Scientist: The target is the bacterial small ribosomal subunit protein uS8, and the binder is a nanobody.

Target sequence: MITDPIADLLTRIRNASRARHEFVLIPYSKIKESLVTVLSAEGFIGEVKIVRNEKFPQLKVFLIPENSAIELVRKSTPGRRSYLSCSDLRPVKNGYGIGIVSTSKGLLITEKAIEEGLGGEYICEVY

Starting nanobody: QVQLQESGGGLVQAGDSLRLSCAASGRTSDLKAMGWFRQAPGKEREFVAGIRLSSGYAHYADFVKGRFTISRDNVKNTVYLQMNSLKPEDTAVYYCAAKDFNLRMDEPSLYKYWGQGTQVTVSS

Predicted starting complex, target first:
Amino acid sequence: MITDPIADLLTRIRNASRARHEFVLIPYSKIKESLVTVLSAEGFIGEVKIVRNEKFPQLKVFLIPENSAIELVRKSTPGRRSYLSCSDLRPVKNGYGIGIVSTSKGLLITEKAIEEGLGGEYICEVY
Amino acid sequence: QVQLQESGGGLVQAGDSLRLSCAASGRTSDLKAMGWFRQAPGKEREFVAGIRLSSGYAHYADFVKGRFTISRDNVKNTVYLQMNSLKPEDTAVYYCAAKDFNLRMDEPSLYKYWGQGTQVTVSS
Repeated sequence: MITDPIADLLTRIRNASRARHEFVLIPYSKIKESLVTVLSAEGFIGEVKIVRNEKFPQLKVFLIPENSAIELVRKSTPGRRSYLSCSDLRPVKNGYGIGIVSTSKGLLITEKAIEEGLGGEYICEVY
Repeated sequence: QVQLQESGGGLVQAGDSLRLSCAASGRTSDLKAMGWFRQAPGKEREFVAGIRLSSGYAHYADFVKGRFTISRDNVKNTVYLQMNSLKPEDTAVYYCAAKDFNLRMDEPSLYKYWGQGTQVTVSS
């Protein structure tokens, strides 16, 4: 069994982007859908669709050819959780990237979490 | 589609300020980021500043050094570039650009919509 499904998701996106694949298929979960929805809205990956393959839903995540060098860095892990207060949040790569925080209002990019005064589990950085 | 209209350019003296505006019209609900680029005669178009419309987070080229500020008004679908302490080297045509996909802000090839440009001239 995968011990860190979020790290697995990030690795699959990174590897498929580096290989310049048009899309990557990811086993569905609500947290994975939430995460790729943020990445798509922030322009690091393309469109996201839910597709069924054989009996189980999958996320079809389209990739952006111009962003094949995408970096996705896991921060909080099951073996070592990382929680940051609002005041601890910083811009990623001077604004080229984003940080993603799991807050009481769901997954937010660092800039939005700061605006709303929220901290939470620091999930990953994308640049 | 989306149409961009720049305004606020002109002739000023070194040390002066200008405020550029870029109003977006049309199918603006799909826009994710907007930015400013500039092109001096004989030079390539270069990134000045960009803003993510969802968060308001701004990114600046290194040469800005705190002299310029990008801001947005999502109600008016307008972004602004406040340019302070202008130098003759800032002389260029300034272009507003927008994209309906959140990608790296400093890459002009990722911007789908462009304005016609507004001339900024800074005399010494």

Where does the nanobody sit?

Colleague: Mainly against the target's loops around G43, E66 and G95, with helix residues E42 and E111 alongside. Every structure and binding outcome here is a computed prediction, not a measurement. Numbering is sequential along each chain, with no antibody scheme.

In the binder's CDR2, R52 and S54 engage target E42, while Y57 and H59 lie against the loop around target G95. From CDR3, F101 rests on target I64, N102 pairs backbones with target G43, and R104 and L110 meet target E66.

Scientist: Let's compare each mutant with the best design so far, the template. L103T: keep or toss, binding-wise?

Colleague: Either; predicted binding is about the same, so the template stays. In CDR3, L103 has no steady contact with the target. Threonine settles against target F44, N67 and Y127, and binder R52 gains a hydrogen bond to the backbone of target G97. The contacts don't explain why these additions bring no benefit.

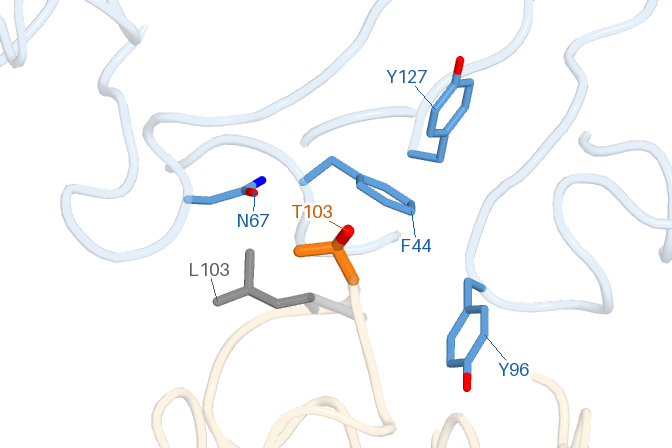
L103T near target F44, N67, Y96 and Y127, with the old side chain in gray overlaid on the new pose, the new one in orange and target residues in blue. Throughout, dashed lines are the polar contacts of just the one model drawn; a bond that most other predictions lack is treated as absent in the text.

Scientist: How does Y57P affect recognition of the target?

Colleague: Recognition is predicted to suffer. This CDR2 tyrosine lies against target P91, G95 and E111, and the mutant has no reliable pose. Proline removes the ring and restricts the backbone, and either change could be responsible.

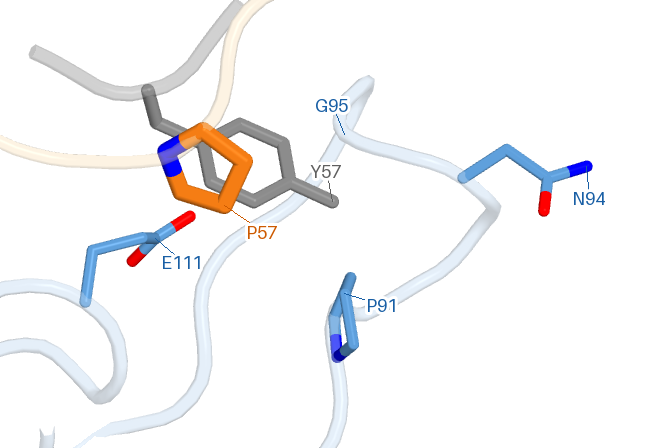
Y57P laid onto the earlier pose, beside target P91, N94, G95 and E111.

Scientist: Is Y57T worth synthesizing if I want tighter binding?

Colleague: No, it is expected to bind worse than the template. The mutant can't be placed with confidence, so nothing shows what replaces tyrosine's contacts. In this template, the shorter threonine may fail to cover the surface across target P91, G95 and E111.

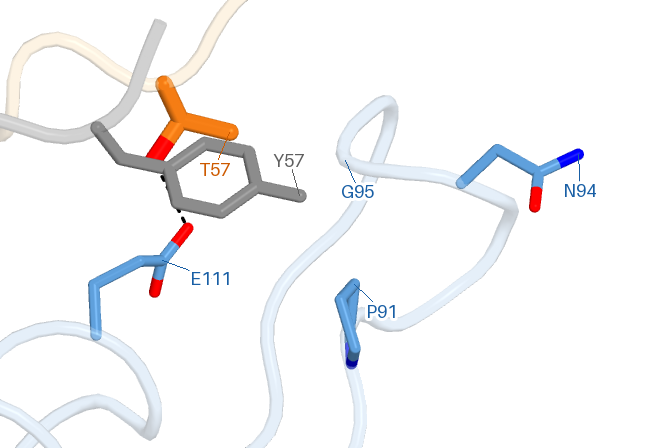
Y57T beside target P91, N94, G95 and E111.

Scientist: Would D106R bind less well than the template?

Colleague: Yes, less well, by the prediction. D106 in CDR3 only grazes target Y96, and the mutant's placement is uncertain. So faint a contact hardly explains the loss. Reversing the charge and lengthening the side chain might disturb CDR3's own shape.

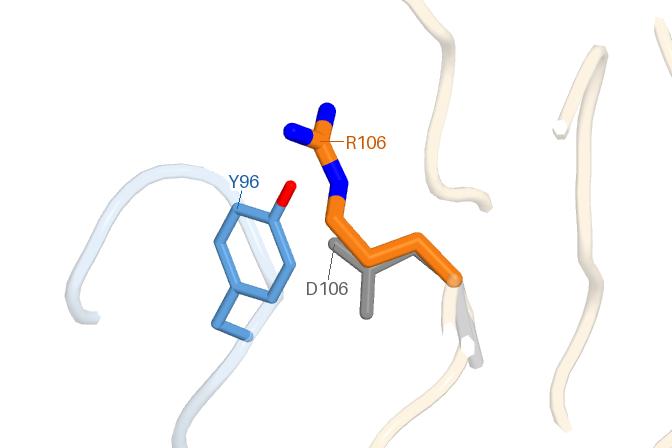
D106R laid onto the earlier pose, near target Y96.

Scientist: Keep or toss Y57K?

Colleague: Toss; modelled binding worsens, and no dependable pose emerges. Lysine could in principle pair with target E111, but its flexible chain may be a poor substitute for the ring resting on target P91 and G95.

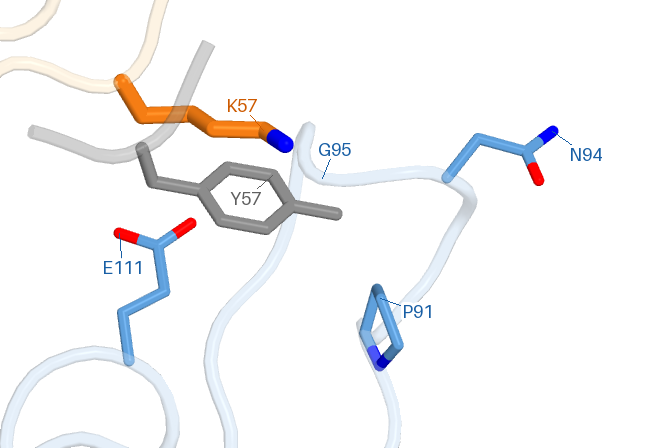
Y57K with target P91, N94, G95 and E111.

Scientist: What does Y57R do to recognition?

Colleague: It suffers in the prediction. Arginine has a flat end that might mimic some of tyrosine's packing, yet this mutant also lacks a convincing pose. Apparently a positive charge near target E111 isn't enough at this position.

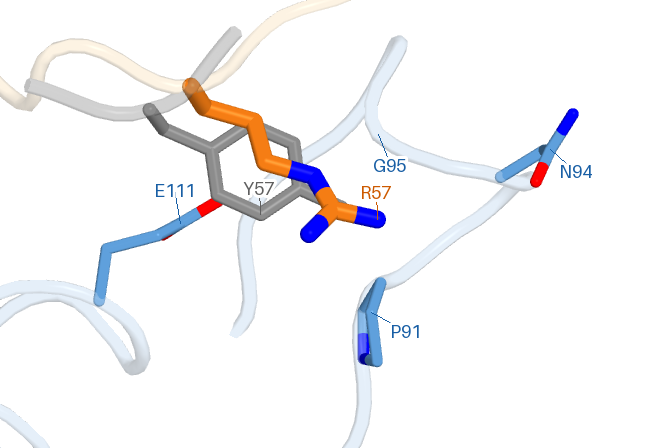
Y57R with target P91, N94, G95 and E111.

Scientist: Would R52S be worth making for tighter binding?

Colleague: No, predicted binding is weaker. R52 in CDR2 forms a salt bridge with target E42 and a hydrogen bond to the backbone of target Y96. Serine is uncharged and probably too short to span those partners, though the mutant's pose is too uncertain to show this.

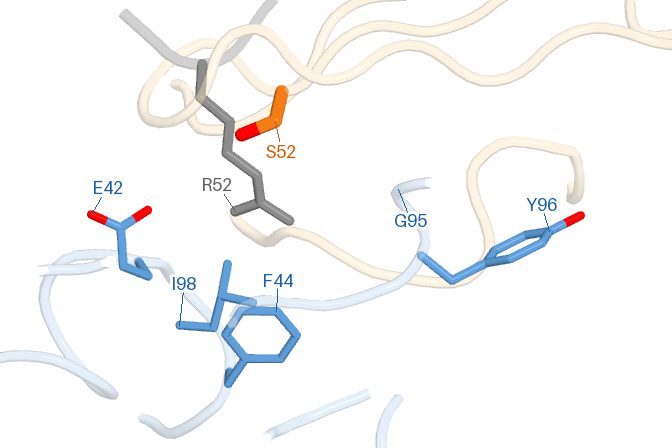
R52S among target E42, F44, G95, Y96 and I98.

Scientist: Does L110Y bind less well than the template?

Colleague: Yes, it is computed to. L110 in CDR3 leans on target E66, and the mutant finds no trustworthy placement. The longer, rigid tyrosine may not fit where leucine does.

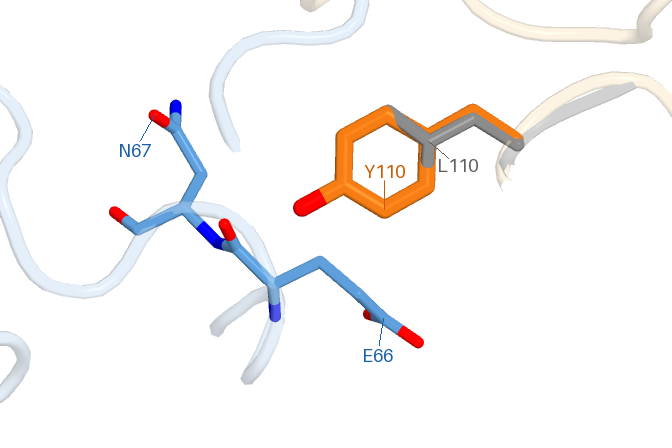
L110Y laid onto the earlier pose, beside target E66 and N67.

Scientist: M105F: keep or toss?

Colleague: Keep; predicted binding improves, and this becomes the template. M105 in CDR3 only brushes target G95, whereas phenylalanine sits against target Y96. That tyrosine also gains packing from binder Y57 and a hydrogen bond from the backbone of binder R104.

In exchange, target E42 loses its salt bridge with binder R52 and its packing with binder N102, and binder Y57 leaves target E111. My inference is that aromatic packing and the closer fit around target Y96 outweigh those losses.

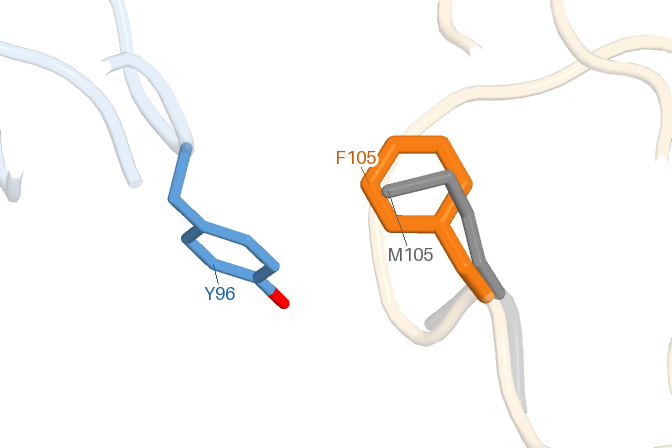
M105F beside target Y96, with the old binder laid onto the new pose.

Scientist: How does Y57P affect recognition on this template?

Colleague: Modelled recognition suffers badly. Binder Y57 now lies along target N94, G95 and Y96, and the proline mutant has no credible pose. Proline lacks a backbone hydrogen-bond donor and permits few conformations, so it may distort this part of CDR2.

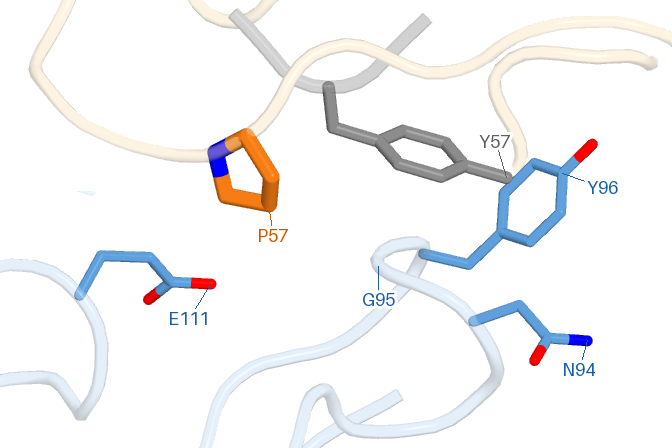
Y57P near target N94, G95, Y96 and E111.

Scientist: Is Y57E worth synthesizing?

Colleague: No, it is predicted to bind far worse. It gives up the ring along target N94, G95 and Y96, and can't be reliably positioned. It would also put a negative charge near target E111, so repulsion is a plausible contributor.

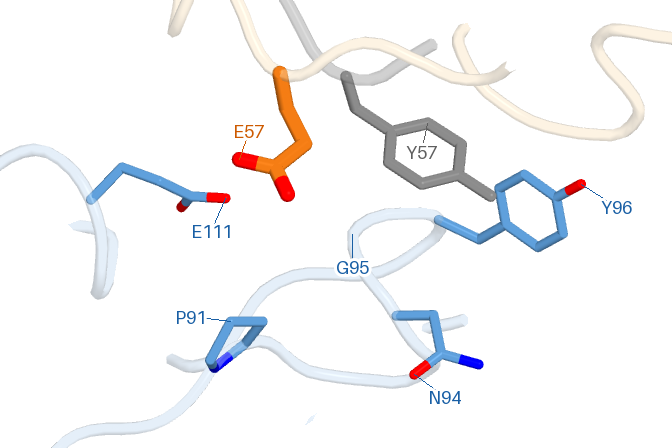
Y57E near target P91, N94, G95, Y96 and E111.

Scientist: Would R104W bind less well than the template?

Colleague: Yes, weaker binding is expected. R104 in CDR3 hydrogen-bonds to the backbone of target E66 and, through its own backbone, to target Y96. Tryptophan instead hydrogen-bonds to target N67 and rests against it and target A69. Arginine thus links separate target loops, which seems more valuable than tryptophan's local contacts.

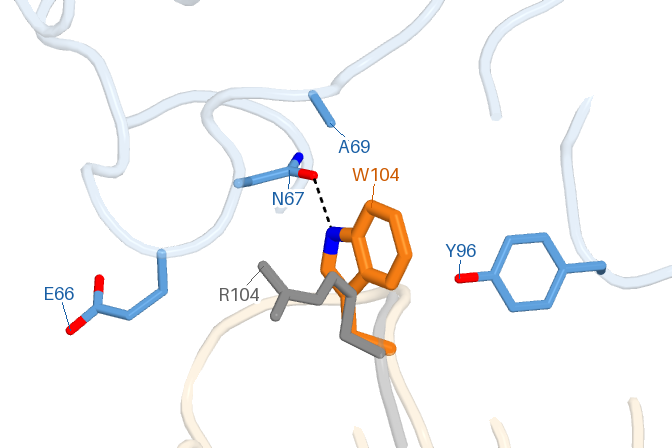
R104W with target E66, N67, A69 and Y96.

Scientist: And R52K, keep or toss?

Colleague: Toss; computed binding drops sharply. In this template, binder R52 hydrogen-bonds to the backbone of target G95 and Y96, and with lysine the pose is unresolved. The charge is preserved, so what probably matters is arginine's reach and its flat guanidinium group, which donates hydrogen bonds in several directions.

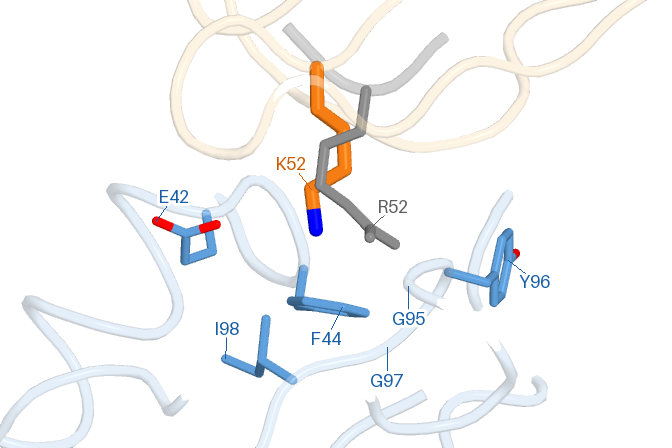
R52K among target E42, F44, G95, Y96, G97 and I98.

Scientist: What is the effect of A58G on recognition?

Colleague: Predicted recognition improves, so A58G joins M105F in the template. Neither alanine nor glycine at this CDR2 position touches the target steadily, so contacts don't explain the gain. Glycine allows more backbone conformations and might help its neighbours settle.

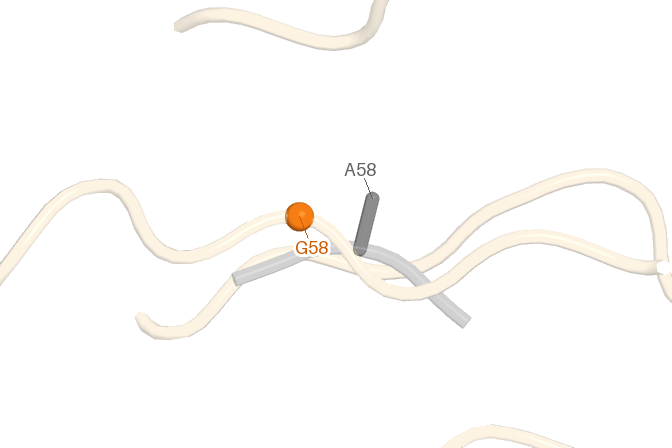
A58G, with no target residue close enough to be drawn.

Scientist: If I want tighter binding, is S55P worth making?

Colleague: No, it is expected to bind much worse. S55 in CDR2 touches and hydrogen-bonds to target E111; proline keeps only the packing. Binder R52 gains a salt bridge with target E111, and binder Y57 and L103 pick up target P91 and N67, respectively. But both R52 and Y57 let go of target Y96. Proline may reshape CDR2 at the expense of that grip.

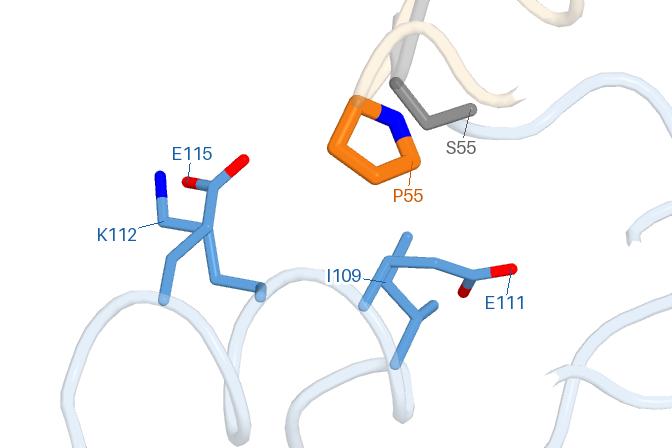
S55P beside target I109, E111, K112 and E115.

Scientist: Would S54R bind less well than the template?

Colleague: Yes, according to the prediction. S54 in CDR2 hydrogen-bonds to target E42. Arginine makes that a salt bridge and reaches target I109 and E111. Binder R52 also gains salt bridges to target E42 and E111, while binder S55 trades packing against target E111 for a hydrogen bond to the backbone of target G95.

However, binder R52 and R104 both lose their hydrogen bonds to target Y96. Surface salt bridges often yield little because water competes for the charges, and these apparently don't repay the loss.

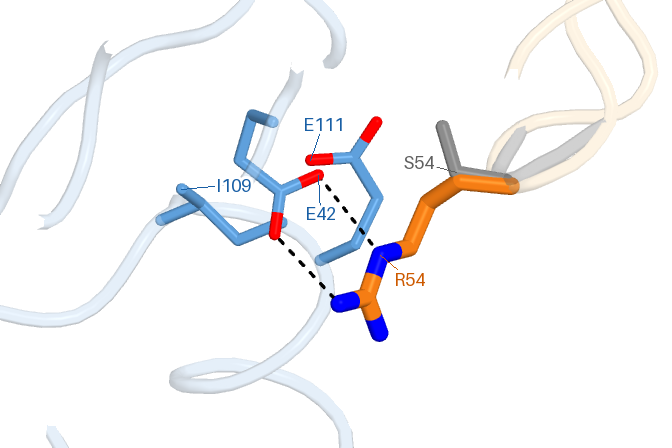
S54R with target E42, I109 and E111, the old binder laid onto the new pose.

Scientist: L103W: keep or toss for binding?

Colleague: Toss; modelled binding is far worse. In this template, binder L103 nestles against target F44, Y96 and Y127, an aromatic patch that suits a hydrophobic side chain. The mutant has no well-defined pose. Since the smaller threonine is tolerated in the starting design, excess bulk is a reasonable suspect.

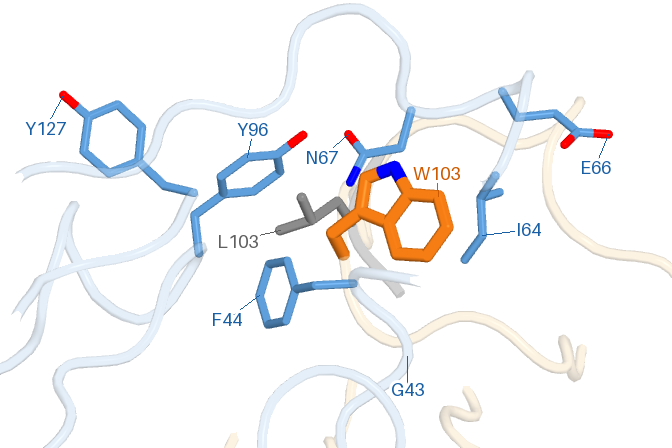
L103W among target G43, F44, I64, E66, N67, Y96 and Y127.

Scientist: How does Y57T affect recognition on the current template?

Colleague: Recognition is predicted to improve, and this becomes the template. Binder Y57 lies against target G95 and Y96. Threonine keeps the G95 contact and hydrogen-bonds to target E111, a good partner for its hydroxyl. Binder H59 now covers target Y96, while binder R52 gains packing against target I98 and a salt bridge with target E111.

The same mutation is unfavorable in the starting design, so its value depends on M105F, A58G or both. These mutants don't separate those possibilities.

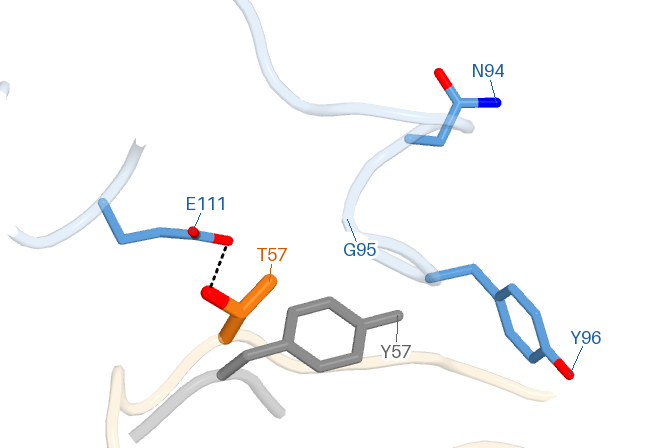
Y57T beside target N94, G95, Y96 and E111.

Scientist: Which design is best overall?

Colleague: The one carrying Y57T, A58G and M105F. It is predicted to bind far better than the start, with moderate confidence in the modelled interface.

Final sequence: QVQLQESGGGLVQAGDSLRLSCAASGRTSDLKAMGWFRQAPGKEREFVAGIRLSSGTGHYADFVKGRFTISRDNVKNTVYLQMNSLKPEDTAVYYCAAKDFNLRFDEPSLYKYWGQGTQVTVSS

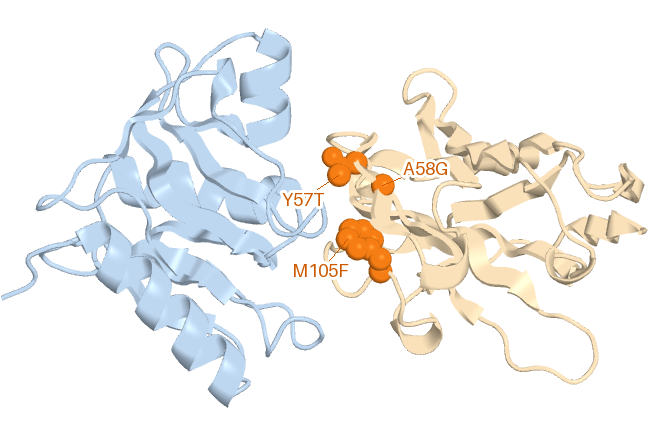
The whole final complex, with the target pale blue, the binder pale orange and the side chains that differ from the start as orange spheres.

Scientist: So what does this target want from a binder?

Colleague: The predictions favor a close fit around target G95 and Y96. In the binder's CDR3, that means phenylalanine at 105 against target Y96, a medium-sized hydrophobic residue such as leucine at 103 against target F44, Y96 and Y127, and arginine at 104 linking target E66 and Y96. Binder L110 rests on target E66. Binder F101 and N102 also contact the loops around target E66 and G43, though no mutant tests them.

In CDR2, they favor arginine at 52 to hold the target's backbone, and serines at 54 and 55 beside target E42 and E111. Glycine helps at binder position 58, and with both G58 and F105 present, threonine at 57 is preferred to tyrosine.

They disfavor proline at binder positions 55 and 57, charged side chains at 57, serine or lysine at 52, arginine at 54 or 106, tryptophan at 103 or 104, and tyrosine at 110. They also argue against gaining salt bridges at the cost of hydrogen bonds to target Y96.